The target is a 2-thiouridine synthetase TtuA-like N-terminal LIM domain-containing protein from Methanocorpusculum: MKCSRCSREAVVTQPYSGLSLCELHAAADIAAKAKKEIRHRGGFPSGSKLFVEEDRTFRSFALRIFLADMLSARTDLLFVKDPKDADVILEPSTLDDTALLVLESVCAGTQDRLVDSGKGRIAPFSVIPTGEVFWYAQRHGYKGSKPKIGGNTAEFLAGFTAEHPGTRYALKNIRDALKLEDK

The starting design is a 71-residue minibinder: DIRRLEKILEVLEEFKEVIKRKAKKSGDDDDDDKKKLQKKLDELKDLIRILKYFLKFMKKKEKKSKRKKRK

Modelled complex:
């Protein structure tokens, strides 16, 4: 199994894009997607105070590693320990987390949770599948396991995504469209 | 809950028809508005399709649960 972008062996496969990626290209793909999502959400203005949500899983571990690397030259930014002091709150949520939230909220009749009223929240990994974020965490020394997500909605999403690889992105796009409904 | 999902699908189908009618009635005078409505319509169609399959999945789960209880 070879990388779609070079001759090295692939370590990540992406059914939704049809690509297989080696270690270097998989890491670059994650970084590029996360950076693009940050840009779409407004980025980090000069002097911004950033709070990184801690979920005690591979998600927040990976997010801290990614941010430290991406922002290494941004000496004007401050990481704060209290979200009340932050200009931007960084959420560790992944694409699968977002897709599941959409389905669960619709089924429960709590669609108002999908219209996030909190300004200054960015989830850089919301465009990246959970399995790729876990791989990224492991690449950087994460020792824990990936929690299993049970329940009928999660079971459906996993099965339906296997047959329709773009499903999670469709659900995320719906959430983004709901956030734009103000206009 | 299967009943709630059925009701939500009914409401979404009605909303889809409203958006479709608005997209056709906006005319060619404002291409940007028509494009935004069409994008919203396409996304709504995707949601409805996914929920229809989820409803089928939930009904299949309920049928299996009833068979196991009888054995």
């Amino acid at each position: 199994m070879k990388c779609s972008r070079c001759s090295r062996e692939a370590v990540v496969t992406q059914p939704y894009s049809g690509l297989s990626l080696c270690e270097l290209h998989a890491a670059a793909d994650i970084a590029a997607k996360a950076k693009k999502e940050i840009r779409h959400r407004g980025g980090f203005p000069s002097g911004s105070k950033l709070f990184v949500e801690e979920d005690r899983t591979f998600r927040s571990f990976a997010l801290r590693i990614f941010l430290a690397d991406m922002l290494s030259a941004r000496t004007d930014l401050l990481f704060v320990k209290d979200p009340k002091d932050a200009d931007v709150i960084l959420e560790p949520s992944t694409l699968d987390d977002t897709a599941l939230l959409v389905l669960e909220s619709v089924c429960a009749g709590t669609q108002d949770r999908l219209v996030d009223s909190g300004k200054g929240r960015i989830a850089p990994f919301s465009v990246i599948p959970t399995g790729e974020v876990f791989w990224y965490a492991q690449r950087h020394g994460y020792k824990g396991s990936k929690p299993k997500i049970g329940g009928n909605t999660a079971e459906f999403l996993a099965g339906f995504t296997a047959e329709h690889p773009g499903t999670r992105y469709a659900l995320k796009n719906i959430r983004d469209a709901l956030k734009l409904e103000d206009k | 809950d299967i009943r709630r999902l059925e009701k939500i699908l009914e409401v979404l189908e009605e909303f889809k028809e409203v958006i479709k009618r608005k997209a056709k009635k906006s005319g060619d005078d404002d291409d940007d508005d028509k494009k935004k409505l069409q994008k919203k319509l396409d996304e709504l169609k995707d949601l409805i399709r996914i929920l229809k399959y989820f409803l089928k999945f939930m009904k299949k789960k309920e049928k299996k649960s009833k068979r196991k209880k009888r054995k």

The site is mostly helical. One stretch of the target supplies L103, V106 and C107, another supplies F156 and F160 beside the polar N152 and E155, and a further run of largely nonpolar residues includes A170, L171, I174 and A177. Throughout, residues numbered above 100 belong to the target, and the rest belong to the binder. No affinity measurements underlie what follows: the structures and outcomes are all predictions.

## Step 1: position 47

For the variant with L to V at position 47, in the binder's second helix, the predicted affinity holds steady. Neither version can be placed on the target with confidence, so there are no contacts to compare. The starting sequence remains the working design, the best so far and the base for the next substitution.

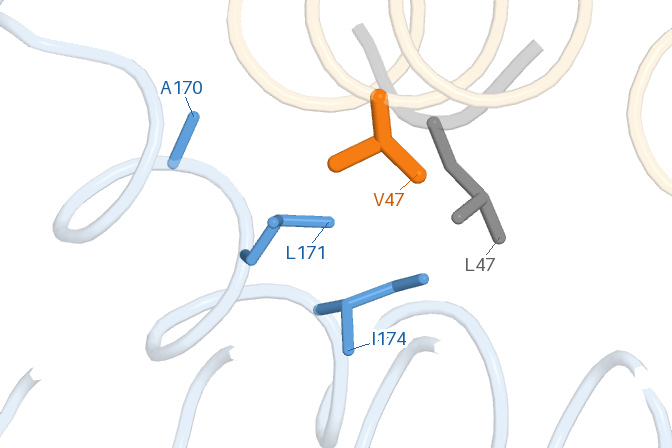
L to V at position 47 is shown with target A170, L171 and I174, with the old side chain in gray, the new one in orange and target residues in blue. Dashes in these pictures mark polar contacts in a single prediction; the discussion ignores those that don't recur across predictions.

## Step 2: position 1

Next comes D to M at position 1, in the loop that begins the binder, and the result is predicted to bind more tightly than the working design. The binder now takes up a defined position, with M1 just grazing target C107. Trading a negative charge for a nonpolar side chain may suit this greasy edge, though so light a contact hardly explains the whole change. M1 is kept.

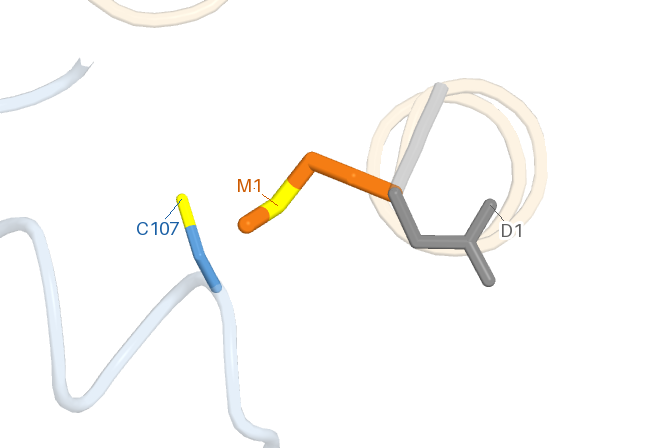
D to M at position 1 is shown with target C107.

## Step 3: position 57

Given F to M at position 57, in the second helix, the variant is expected to fall far short of the working design. F57 lies against target N152, E155 and F156, and with methionine there the binder no longer docks convincingly. A flexible chain is probably a poor replacement for a broad, rigid ring on this surface. F57 stays.

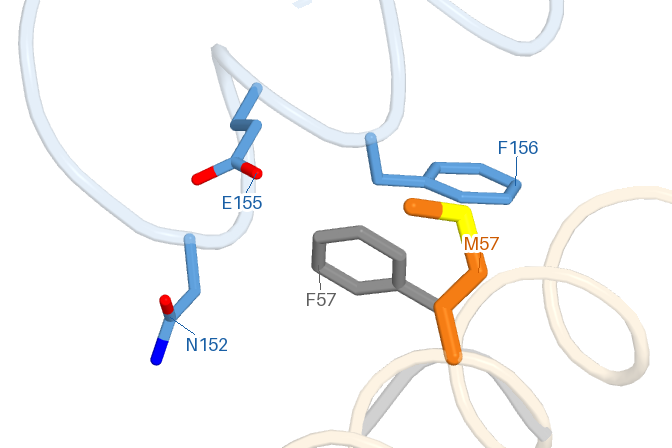
F to M at position 57, laid onto the earlier design's pose, is shown with target N152, E155 and F156.

## Step 4: position 8

The bottom line on I to F at position 8, in the first helix, is much better predicted binding. I8 rests on target V106 and C107. F8 keeps V106, leaves C107 and reaches Q111 and I174. Elsewhere, binder F54 picks up target L103, while binder L51 loses V106.

The larger ring seems to help by bridging the target's V106 and I174, which are far apart in sequence. F8 joins the working design.

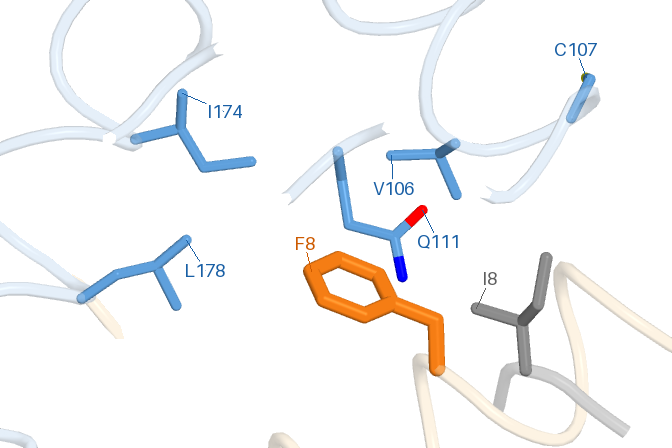
I to F at position 8 is shown with target V106, C107, Q111, I174 and L178.

## Step 5: positions 44 and 57

After L to Q at position 44 and F to L at position 57, both in the second helix, predicted affinity is sharply reduced. In the working design, L44 sits on target A177 and F57 covers N152, E155 and F156. The variant has no reliable placement. One substitution makes a nonpolar contact polar and the other removes a ring, so either could be responsible. Neither is kept.

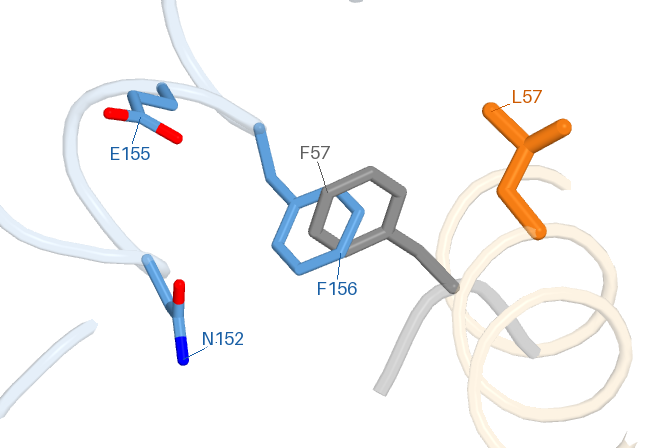
F to L at position 57 is shown with target N152, E155 and F156.

## Step 6: positions 47 and 49

The variant with L to V at position 47 and R to M at position 49 is predicted to perform better than the working design. V47 contacts target I174, as leucine does. Further along the second helix, R49 only brushes target F160 and H164, whereas M49 settles against F160.

An uncharged, flexible side chain plausibly makes a better neighbor for that ring. Still, valine's neutral result in step 1 comes from a design with no settled placement, so it cannot tell us how to divide the credit here. Both substitutions carry forward.

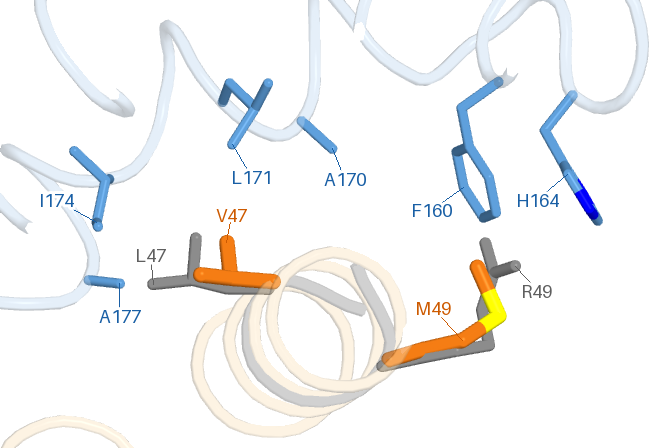
L to V at position 47 and R to M at position 49 are shown with target F160, H164, A170, L171, I174 and A177.

## Step 7: position 57 again

For F to M at position 57, now on the updated working design, the computed affinity declines steeply. This time the binder stays docked, and M57 holds target N152 and F156 but loses E155. Binder M58 moves from target N152 to C107, binder R4 shifts its hydrogen bond from the backbone of C107 to that of A108, and binder F15 gains A177.

Such scattered changes suggest that the ring helps set how the whole binder sits. F57 is retained.

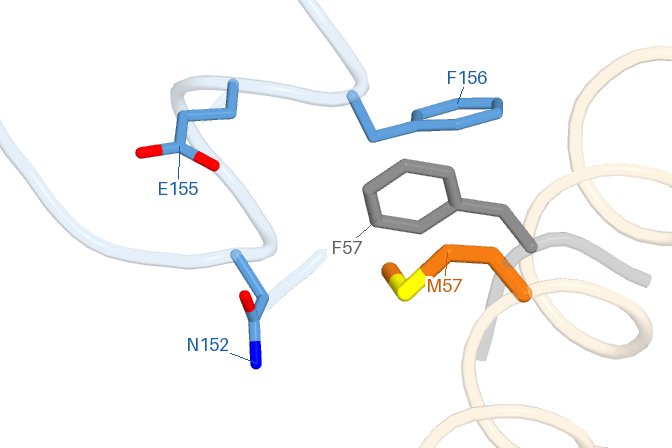
F to M at position 57 is shown with target N152, E155 and F156.

## Step 8: position 46

Here the substitution is D to E at position 46, in the second helix, and the result is predicted to bind about as tightly as the working design. D46 scarcely reaches target A170, while the longer E46 rests against it. The charge is the same, and a little more contact with a small alanine apparently adds little. D46 stays.

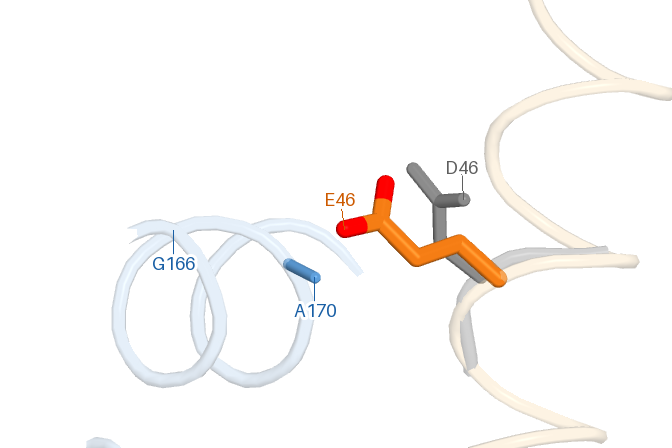
D to E at position 46 is shown with target G166 and A170.

## Step 9: positions 50 and 54

Given I to F at position 50 and F to A at position 54, the variant is expected to bind far more weakly than the working design. These residues lie a turn apart on the second helix. I50 nestles among target F156, F160, T167 and L171, and F54 meets L103, C107, T153 and F156.

With both changed, no dependable binding arrangement emerges. Crowding at one position and a hole at the other are both plausible, but this step cannot separate them. Both substitutions are dropped.

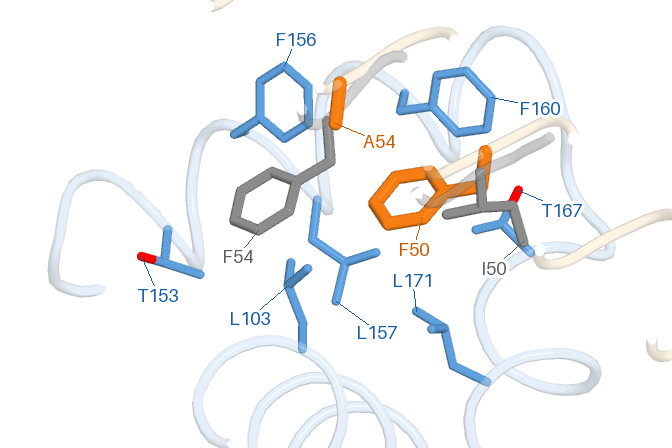
I to F at position 50 and F to A at position 54 are shown with target L103, T153, F156, L157, F160, T167 and L171.

## Step 10: position 51

The verdict on L to F at position 51, also in the second helix, is improved predicted binding. L51 makes only glancing contact with target L103, while F51 presses against L103, V106 and L171. The ring appears to fill nonpolar space that leucine leaves open, shielding more greasy surface from water. F51 enters the working design.

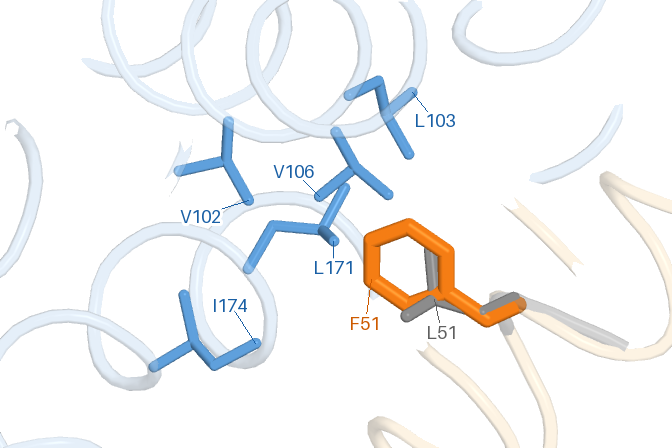
L to F at position 51 is shown with target V102, L103, V106, L171 and I174.

## Step 11: position 46 again

After D to E at position 46, this time with F51 present, modelled affinity is essentially unchanged. Glutamate again turns a faint touch on target A170 into a fuller contact, which shows that a closer contact need not mean a better design. The working design keeps D46.

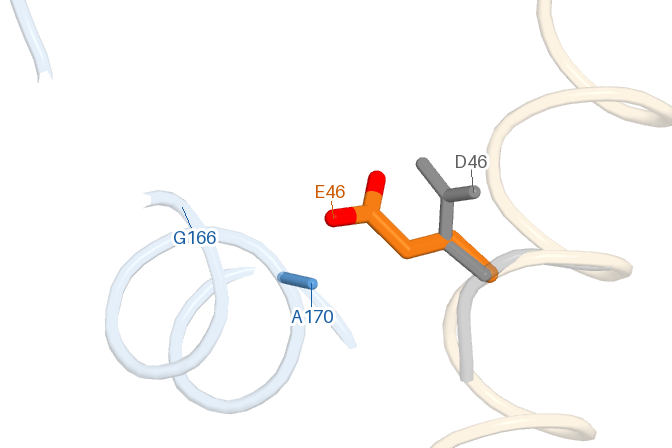
D to E at position 46 is shown with target G166 and A170.

## Step 12: position 50

The variant with only I to F at position 50 is predicted to perform far worse than the working design. F50 keeps isoleucine's partners, target F156, F160, T167 and L171, and adds L103 and L157. Binder F15 also gains A177, V47 gains L171, and E43 forms a hydrogen bond to target N173.

Against that, binder L5 loses target V106, F8 loses I174 and Y53 loses F156. A likely reading is that isoleucine already fills this space, so a ring pushes other parts of the interface out of place. I50 stays.

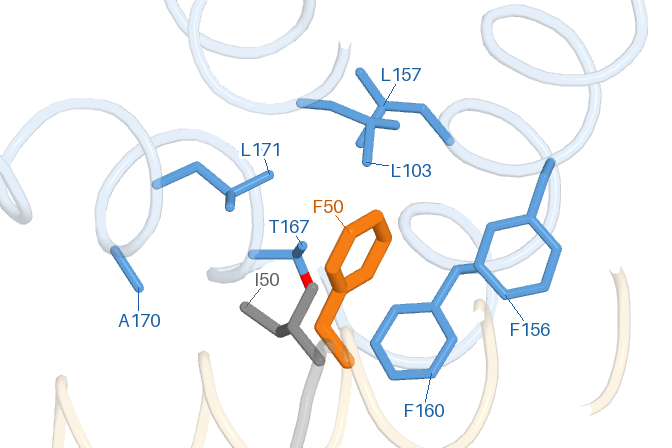
I to F at position 50 is shown with target L103, F156, L157, F160, T167, A170 and L171.

## Step 13: position 54

For F to Y at position 54, the predicted affinity stays about level. Y54 preserves the ring's contacts with target L103, C107, T153 and F156 and adds a hydrogen bond to T153. That bond may only repay the cost of taking a hydroxyl group out of water. F54 remains.

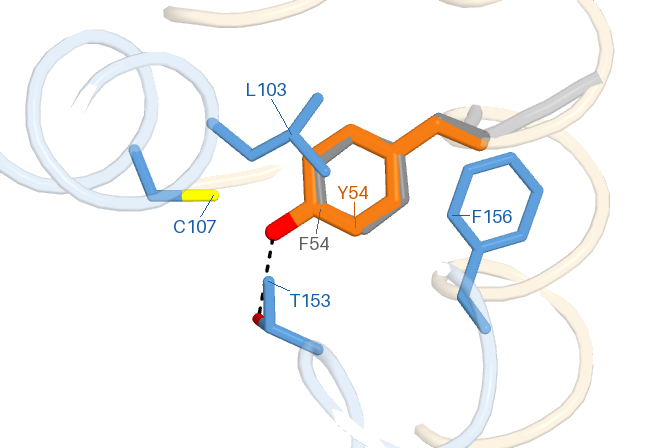
F to Y at position 54 is shown with target L103, C107, T153 and F156.

## Step 14: position 54 again

Now F to A at position 54 is evaluated alone, and the result is predicted to be a much looser binder than the working design. A54 retains target F156 but loses L103, C107 and T153. Elsewhere, binder F51 gains I174 and L5 loses V106.

Together with the tyrosine result, this suggests that the position needs a ring's bulk to span the site, which alanine's methyl group cannot supply. F54 is kept.

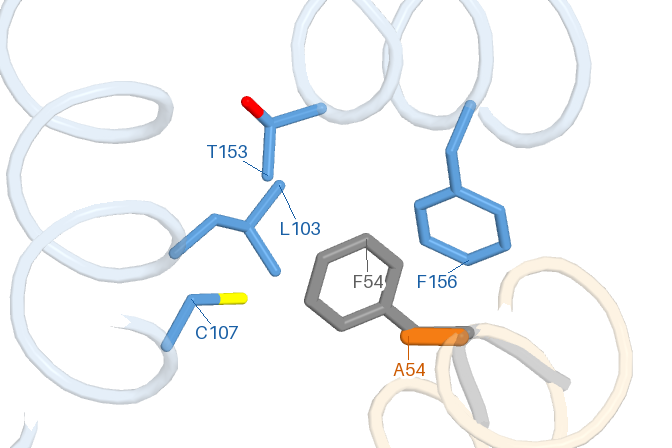
F to A at position 54 is shown with target L103, C107, T153 and F156.

## Step 15: position 4

Given R to N at position 4, in the first helix, the variant is expected to roughly equal the working design. Both residues form a hydrogen bond to the backbone of target C107. R4 also leans on A108, whereas N4 leans on C107 and G109, and binder F51 gains I174. The shared hydrogen bond may matter more here than length or charge. R4 stays.

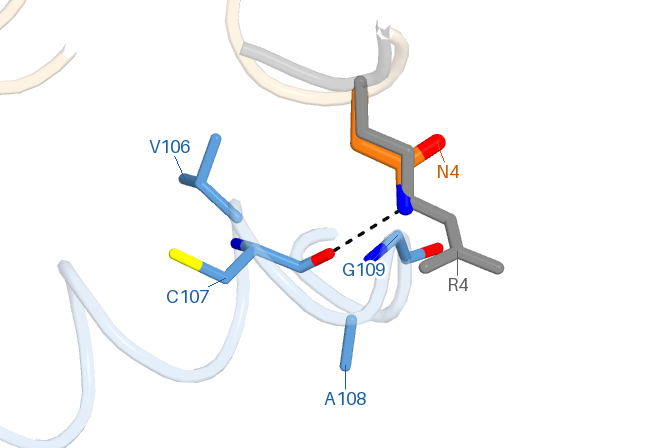
R to N at position 4 is shown with target V106, C107, A108 and G109.

## Step 16: position 37

The upshot of L to K at position 37, in the second helix, is that predicted binding is about the same. Neither side chain makes a lasting contact with the target, which is probably why even a switch from nonpolar to charged is tolerated. L37 remains.

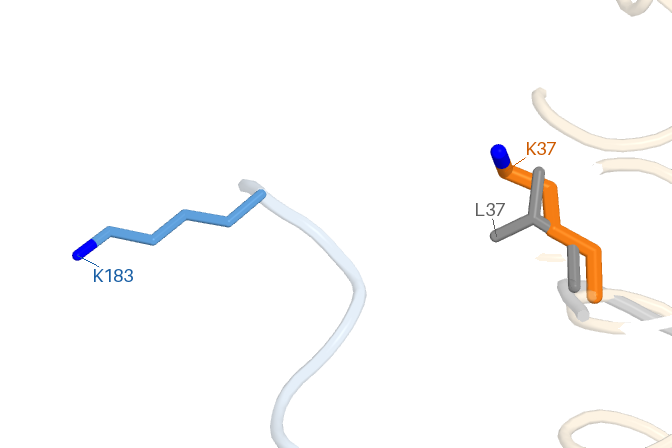
L to K at position 37 is shown with target K183.

## Step 17: position 51 again

After F to A at position 51, predicted affinity is greatly reduced. F51 engages target L103, V106 and L171, but A51 has no consistent partner. The first helix suffers too: binder R4 loses its hydrogen bond to the C107 backbone, L5 loses V106 and F8 loses Q111. The ring therefore seems to steady neighboring contacts as well as making its own. F51 stays.

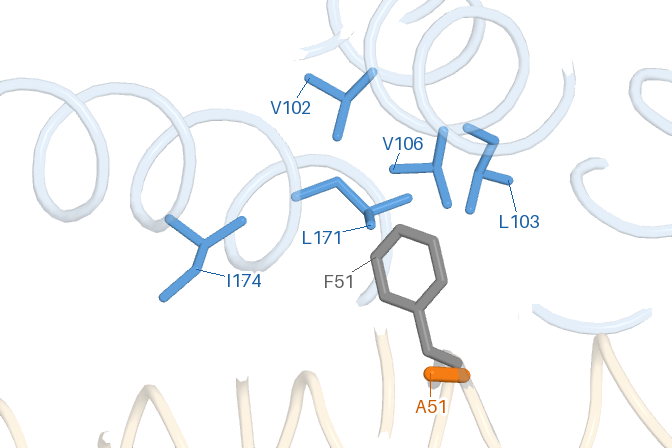
F to A at position 51 is shown with target V102, L103, V106, L171 and I174.

## The resulting design

The best design overall is: MIRRLEKFLEVLEEFKEVIKRKAKKSGDDDDDDKKKLQKKLDELKDVIMIFKYFLKFMKKKEKKSKRKKRK

It carries D to M at position 1, I to F at position 8, L to V at position 47, R to M at position 49 and L to F at position 51. It is predicted to bind far better than the start, with a confidently modelled interface.

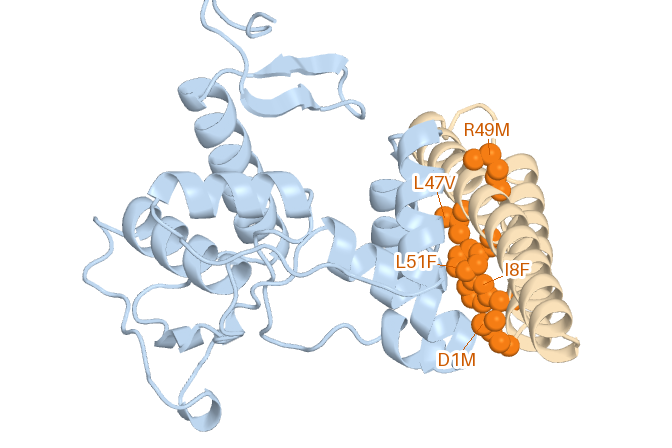
The whole final complex is shown with the target in pale blue, the binder in pale orange and the side chains that differ from the start as orange spheres.

## What this target wants

The predictions favor a nonpolar face built from both binder helices, with aromatic rings at positions 8, 51, 54 and 57. F8 bridges target V106 and I174, and F51 covers L103, V106 and L171. Position 54 takes phenylalanine or tyrosine against L103, C107, T153 and F156, while F57 lies along N152, E155 and F156. Among these rings, position 50 does better with the smaller isoleucine.

Around that core, the predictions favor methionine over aspartate at position 1 and the pairing of V47 with M49. Position 4 can reach the target's C107 backbone with either arginine or asparagine. The model also has binder Y53 on target F156 and F160, a hydrogen bond from K40 to the A177 backbone and a salt bridge from K61 to E155, though no substitution tests these positions.

The changes to avoid, by these predictions, are alanine at 51 or 54, methionine at 57 and phenylalanine at 50. Lengthening the acid at 46 or adding a charge at 37 offers no clear gain. Extra bulk appears to pay where it fills open nonpolar space, and to cost where the fit is already snug.